The target is a cupin domain protein from Alistipes.

Target sequence: MSRNPLRELRGDPGGESGGVVSADSREARTGSTTIVDTSESWDGTALPSYPAGTPRITILRITIAPGERLAMHRHPVINAGVVLQGELTVVAENGLSKTFSAGSGIVELVNTFHYGENQGTVPVDLVMFYAGGADLPLSVKR

Starting nanobody, numbered sequentially along the chain: QVQLQESGGGLVQAGGSLRLSCAASGSLSEYETVGWYRQAPGKQREFVAISFGRSIKYAGSVKGRFTISRDNAKNTVYLQMNSLEPEDTAVYYCNVDLVVIEYWGQGTQVTVSA

This is the structural model for those sequences.
Amino acid sequence: MSRNPLRELRGDPGGESGGVVSADSREARTGSTTIVDTSESWDGTALPSYPAGTPRITILRITIAPGERLAMHRHPVINAGVVLQGELTVVAENGLSKTFSAGSGIVELVNTFHYGENQGTVPVDLVMFYAGGADLPLSVKR
Amino acid sequence: QVQLQESGGGLVQAGGSLRLSCAASGSLSEYETVGWYRQAPGKQREFVAISFGRSIKYAGSVKGRFTISRDNAKNTVYLQMNSLEPEDTAVYYCNVDLVVIEYWGQGTQVTVSA
Repeated sequence: MSRNPLRELRGDPGGESGGVVSADSREARTGSTTIVDTSESWDGTALPSYPAGTPRITILRITIAPGERLAMHRHPVINAGVVLQGELTVVAENGLSKTFSAGSGIVELVNTFHYGENQGTVPVDLVMFYAGGADLPLSVKR
Repeated sequence: QVQLQESGGGLVQAGGSLRLSCAASGSLSEYETVGWYRQAPGKQREFVAISFGRSIKYAGSVKGRFTISRDNAKNTVYLQMNSLEPEDTAVYYCNVDLVVIEYWGQGTQVTVSA
């Protein structure tokens, strides 16, 4: 959707002096776009139900250095996120893989072993949301 | 980065007990999961016990016999192993985890003789 303008500095509305005022993005419009909307993990597997009981939300900001491969693990909980920078490659234990670029949403595998890898030359930066419960860890290592 | 050092392994007869310790060089409280895994010869490493928040989870094969605990002030995690069986023979590894950040100790051998 859409919206509209500027607001501004006040003491002297005379505008800008000799310096560049800013690389400000105040002209952004109110709206939304879908990044991900699914009931499946990225491999096409149906997601499980949300856990019963008291929910526990965890959000992690994650950085993965160039060339780094993370250890094989599985998530007992639904987790999803957005890549902010770089390209993340995720490889499931059966060999299936997918690469996610900046701006892409990830709905990660649940209870299936996989690893993430940064095959690129810039850091991968992402935010991951975990929809858990009090008695579920975020990950279990192989 | 944290470094982990296990101790307390050794040879014990079936039915006996051992207590493993894992000393961390930094704070355990910054990790989501702290726990123990084990690897028997020729097998993949397997989960044994993990502590996360106020919760603890055990592998079915050790439940009721093993107890994990930790002392955050001493940055140490423990595994009390009772009623040991020859099938518990393995190298036991301490692990800390915050999903993408994980560190492992070098392992301590536990051998249970019949």

All structures and effects described here are computed predictions, not measurements.

Q: What happens when the nanobody takes Glu32→Asp in CDR1, Phe52→Leu in CDR2 and Val100→Gly in CDR3?

A: Predicted affinity increases. Asp32 keeps the glutamate's contacts with target Pro137 and Leu138 and adds hydrogen bonds to Ser139. Leu52 leaves target Asp135 and Leu136 for Val140, staying against Pro137. Gly100 gives up packing on target Ile62 and Leu70 but forms a backbone-to-backbone hydrogen bond with Ala71. The whole nanobody shifts, and no single mutation can be credited. This becomes the parent sequence.

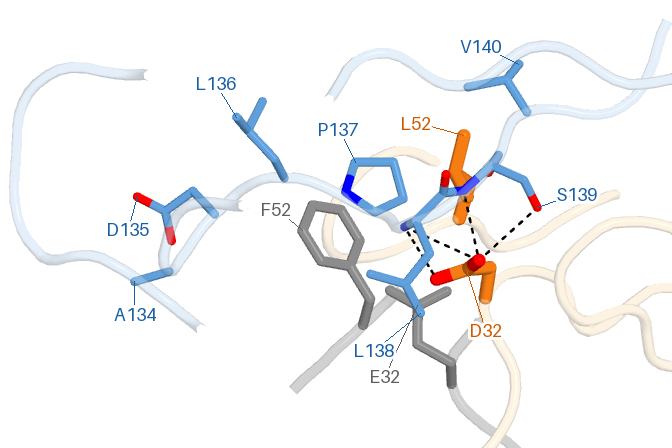
Glu32→Asp and Phe52→Leu beside target Asp135 to Val140, with old side chains gray, new ones orange and target residues blue. Throughout, dashed lines are the polar contacts of just the one model drawn; the text follows the consensus of the predictions, so the two can differ.

Q: What does Gly100→Ser do on its own?

A: It is expected to reduce affinity sharply, and no reliable complex is modelled. Gly100 lies backbone to backbone with target Ala71, an arrangement that may need glycine's small size or flexibility. The starting valine did fit, but in a different pose. Gly100 stays.

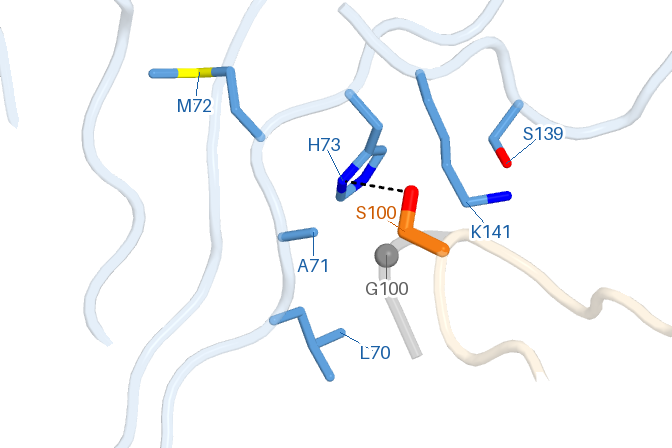
Gly100→Ser near target Leu70, Ala71 and His73.

Q: How does Gly53→Leu in CDR2 fare?

A: It is predicted to be neutral. The glycine has no consistent partner, whereas leucine rests against target Leu136 and Pro137. Meanwhile, the nanobody's Asp32 loses a hydrogen bond to target Ser139, which may offset the gain. The parent sequence is unchanged.

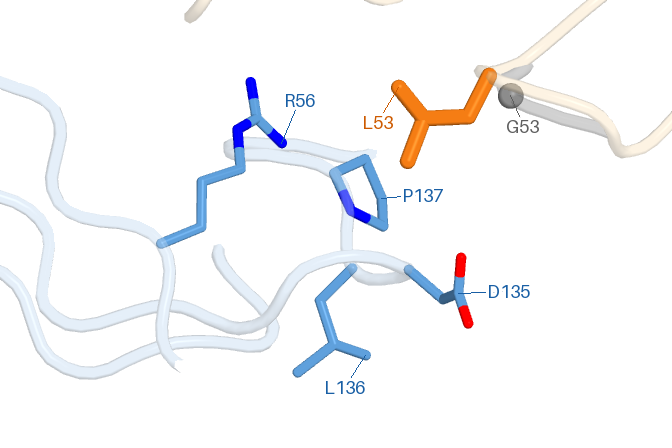
Gly53→Leu with target Asp135, Leu136 and Pro137.

Q: What about Asp97→Asn, Leu98→Tyr and Gly100→Glu, all in CDR3?

A: Predicted affinity decreases greatly, and the nanobody has no dependable placement. In the parent sequence, Asp97 meets target Lys141, Leu98 touches Leu60 and Leu138, and Gly100 bonds to Ala71. Losing the glycine could be enough, given the serine result, so the other mutations cannot be judged. None is kept.

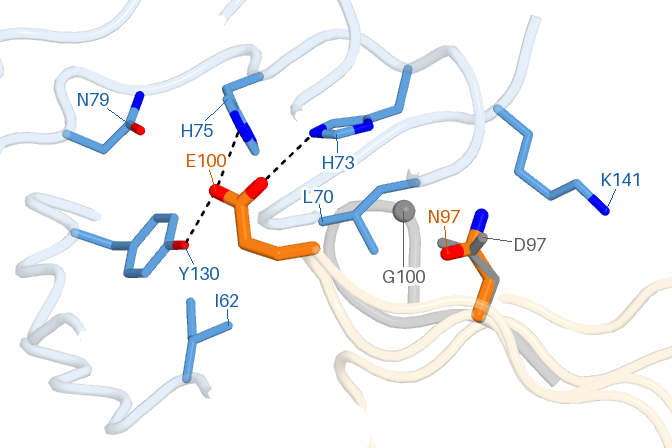
Gly100→Glu and Asp97→Asn among target Leu70, His73 and Lys141.

Q: Suppose the step is Asp32→Ala, Asp97→Asn and Gly100→Leu?

A: The trio is predicted to be highly deleterious, with no trustworthy pose, and is dropped. Alanine lacks the carboxylate that Asp32 offers target Ser139, asparagine removes a negative charge near Lys141, and leucine adds bulk beside Ala71. Any of these might contribute.

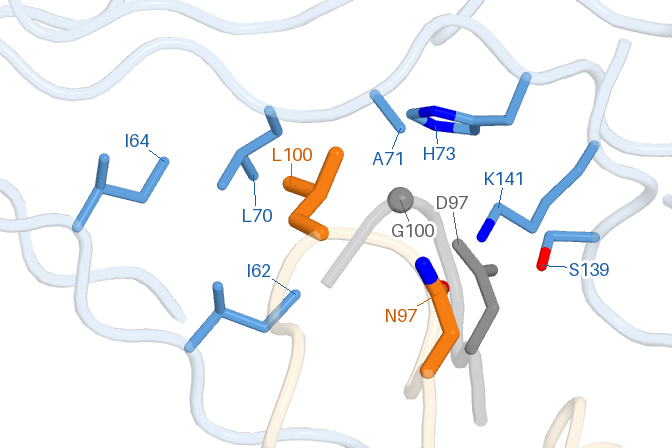
Gly100→Leu and Asp97→Asn near target Leu70, Ala71 and Lys141.

Q: What comes of Asp32→Asn, Asp97→Ser and Ile101→Glu?

A: A large drop in affinity is predicted, and the bound structure is again uncertain. Both aspartates lose their charge, while Ile101, which sits against target Ile62 and Leu70, gains one. A carboxylate would suit that hydrophobic patch poorly, though its share of the loss is unknown. The parent sequence stands.

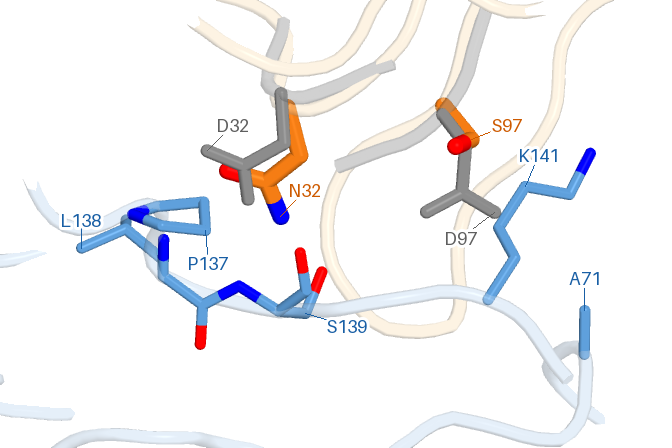
Asp32→Asn and Asp97→Ser laid onto the parent's pose, near target Leu138, Ser139 and Lys141.

Q: What is the effect of pairing Leu52→Trp with Asp97→Glu?

A: The pair is expected to enhance affinity. Leu52 touches target Pro137 and Val140, whereas tryptophan spreads across Asp135, Leu136 and Pro137 and hydrogen bonds to the Asp135 backbone. Glu97 only grazes target His73, Ser139 and Lys141. The nanobody's Asp32 also trades its hydrogen bonds with target Ser139 for a salt bridge to Arg56. Both mutations enter the parent sequence.

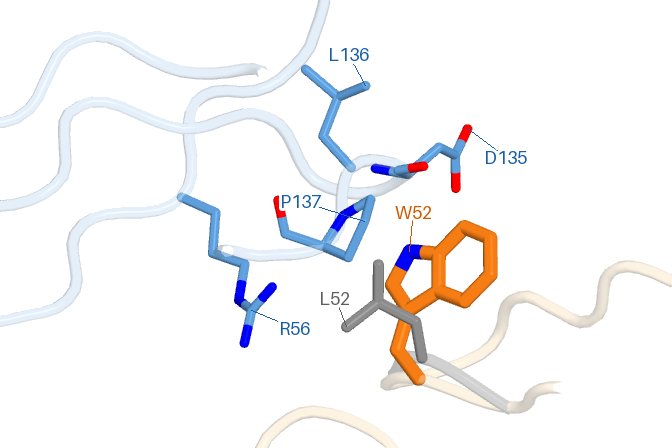
Leu52→Trp by target Asp135, Leu136 and Pro137, with the old nanobody laid onto the new pose.

Q: What if position 32 returns to its starting residue, with Asp32→Glu?

A: Predicted affinity decreases. Glutamate holds on to target Pro137 and Leu138 and bonds to the Ser139 backbone, but the salt bridge to Arg56 goes. So does the hydrogen bond from the nanobody's Trp52 to target Asp135. The shorter acid seems to fit this loop better, and it stays.

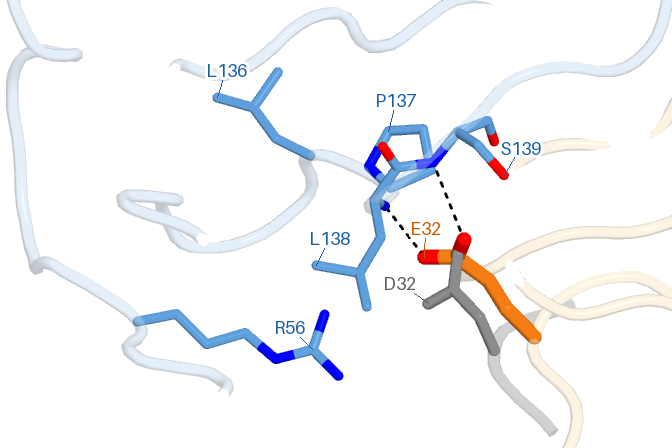
Asp32→Glu between target Arg56 and the Leu136 to Ser139 stretch.

Q: How does Gly53→Leu behave in the current parent sequence?

A: Here it is predicted to be strongly deleterious. Leucine gains contact with target Asp135, Leu136 and Pro137, but the nanobody loses the Trp52 hydrogen bond to Asp135 and the Asp32 salt bridge to Arg56. A side chain tolerated beside Leu52 probably competes with the larger tryptophan for the same surface. Gly53 remains.

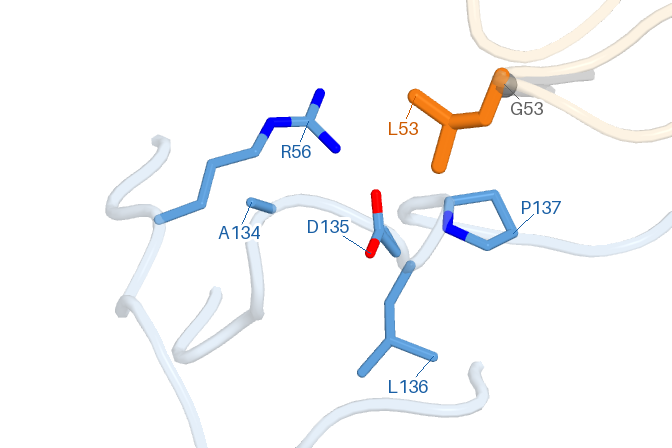
Gly53→Leu near target Asp135, Leu136 and Pro137, with the old nanobody laid onto the new pose.

Q: What does the reversion Glu97→Asp do?

A: Predicted affinity increases, and Asp97 joins the parent sequence. Where glutamate makes only glancing contacts, aspartate hydrogen bonds to target Ser139 and forms a salt bridge with Lys141. The charge is identical, so reach is the likely difference. The new parent differs from the first step's design only by Leu52→Trp, which credits tryptophan with the earlier gain.

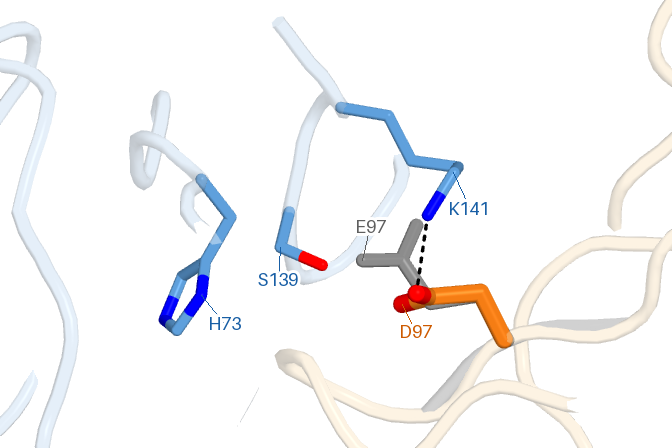
Glu97→Asp with target His73, Ser139 and Lys141.

Q: How do Thr33→Ser, Trp52→Leu and Arg54→Lys work together?

A: They are expected to reduce affinity and are not kept. Position 33 only brushes the target either way, and Lys54 gains a salt bridge to target Asp135 that arginine lacks. However, Leu52 retreats to target Pro137 and Val140, and Asp97 loses its salt bridge to Lys141. Removing the aromatic ring is a plausible cause, though it is not isolated here.

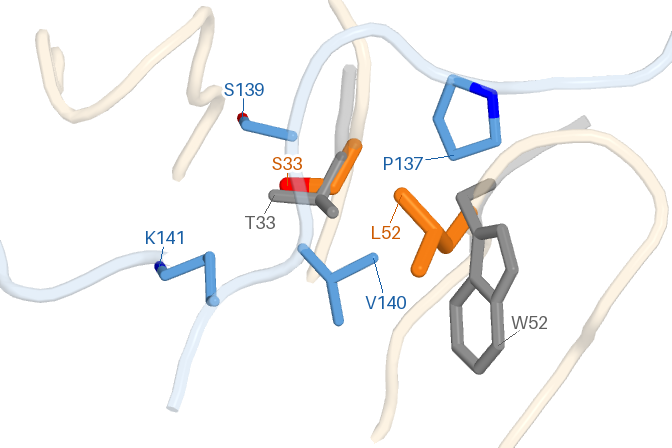
Trp52→Leu and Thr33→Ser near target Pro137, Val140 and Lys141, with the old nanobody laid onto the new pose.

Q: And Trp52→Phe?

A: Predicted affinity is essentially unchanged. Phenylalanine covers the same target residues, Asp135, Leu136 and Pro137. It cannot donate tryptophan's hydrogen bond, but the nanobody's Ser55 picks up bonds to target Ala134 and Asp135. An aromatic face appears to matter more than that one bond. Trp52 is retained.

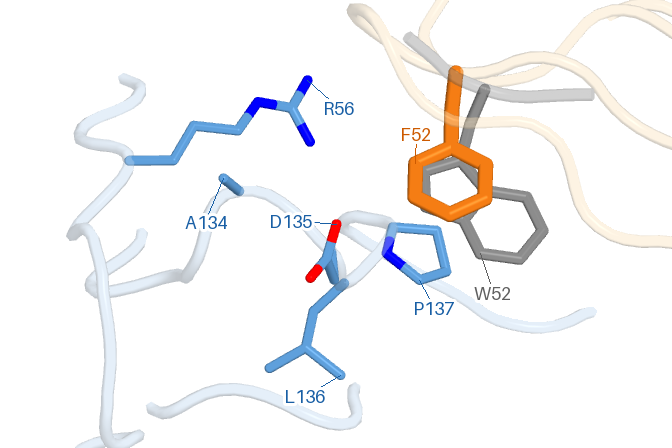
Trp52→Phe against target Asp135, Leu136 and Pro137.

Q: What follows from Asn95→Asp, at the base of CDR3?

A: Predicted affinity decreases steeply, so Asn95 stays. Simple contact with target Lys141 becomes a salt bridge, and the contacts alone do not explain the loss. The nanobody's Asp97 and Glu102 already pair with that lysine, so a third acid may bring repulsion or be costly to bury.

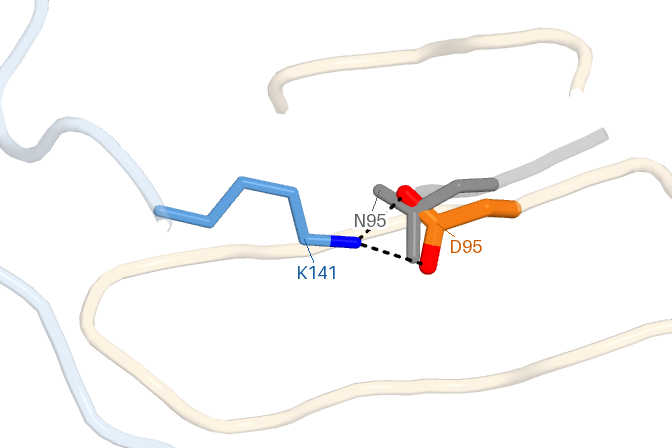
Asn95→Asp next to target Lys141.

Q: What happens with Trp52→Arg?

A: This mutation is expected to reduce affinity substantially and is discarded. Arginine forms no salt bridge with target Asp135. Like leucine, it settles on Pro137 and Val140, abandoning Asp135 and Leu136. This supports the idea that the site prefers an aromatic ring.

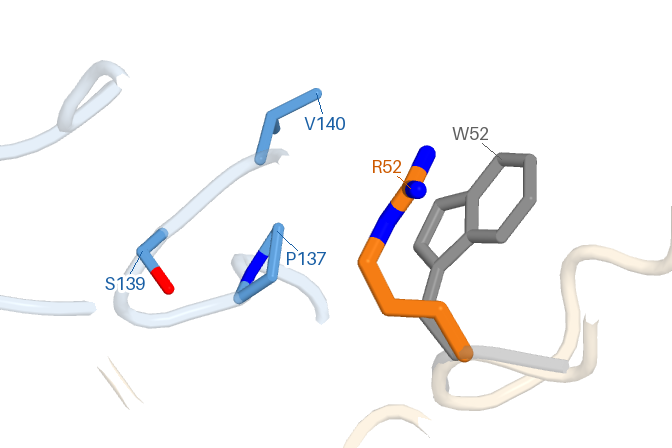
Trp52→Arg by target Pro137, Ser139 and Val140, with the old nanobody laid onto the new pose.

Q: How does the design respond to Thr33→Trp, Gly100→Val and Glu102→Gly?

A: The combination is predicted to be severely deleterious, leaving no credible pose. It adds bulk where Thr33 skims target Pro137 and Ser139, replaces the glycine at Ala71, and removes the Glu102 salt bridge to Lys141. These effects cannot be separated, and the parent sequence carries on.

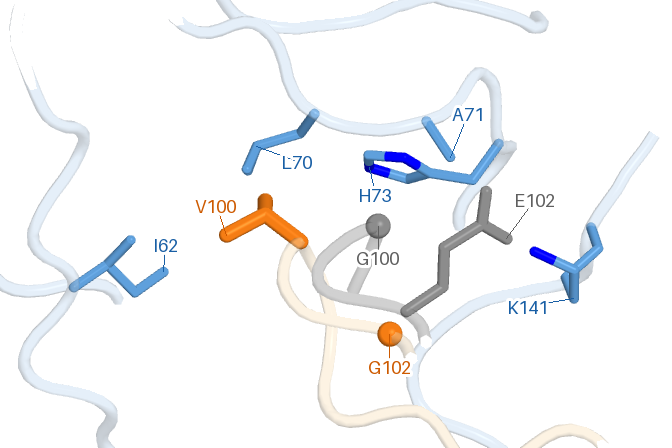
Gly100→Val and Glu102→Gly laid onto the parent's pose, near target Leu70, Ala71 and Lys141.

Q: What about Ser55→Asn with Leu98→Lys?

A: Predicted affinity falls a long way, and neither is adopted. Asn55 loses serine's faint contact with target Asp135, and Trp52 loses its hydrogen bond there. Lys98 still touches target Leu60, but it brings a charge to a hydrophobic surface, which may be the greater problem.

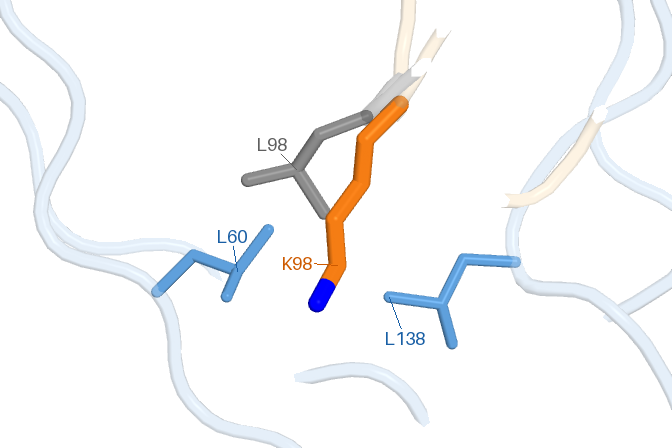
Leu98→Lys beside target Leu60 and Leu138.

The best design is the parent sequence left by Glu97→Asp. It differs from the start by Glu32→Asp, Phe52→Trp and Val100→Gly, with a confidently modelled interface and much higher predicted affinity.

Final sequence: QVQLQESGGGLVQAGGSLRLSCAASGSLSEYDTVGWYRQAPGKQREFVAISWGRSIKYAGSVKGRFTISRDNAKNTVYLQMNSLEPEDTAVYYCNVDLVGIEYWGQGTQVTVSA

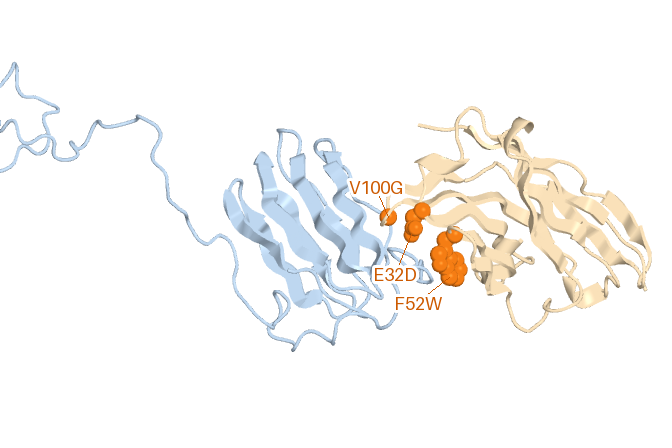
The final complex, with the target pale blue, the nanobody pale orange and side chains that differ from the start as orange spheres.

Against this target, the predictions favor a nanobody that grips the loop from Asp135 to Lys141. That means tryptophan or phenylalanine at nanobody position 52 over target Asp135 to Pro137, and aspartate rather than glutamate at both 32, by target Leu138, and 97, by Ser139 and Lys141. Nanobody Glu102 supplies a second salt bridge to that lysine, while Tyr37, Asn95 and Trp104 surround it.

The rest of CDR3 appears to need glycine at 100, for close backbone contact with target Ala71, and hydrophobic neighbors: Leu98 on target Leu60, Val99 on Leu60, His75, Tyr130 and Leu138, and Ile101 on Leu70.

The predictions disfavor a side chain at nanobody position 100, leucine or arginine at 52, bulk at 53 beside Trp52, and an extra acid at 95. Charges at 98 or 101 also look risky, though they were tried only alongside other mutations.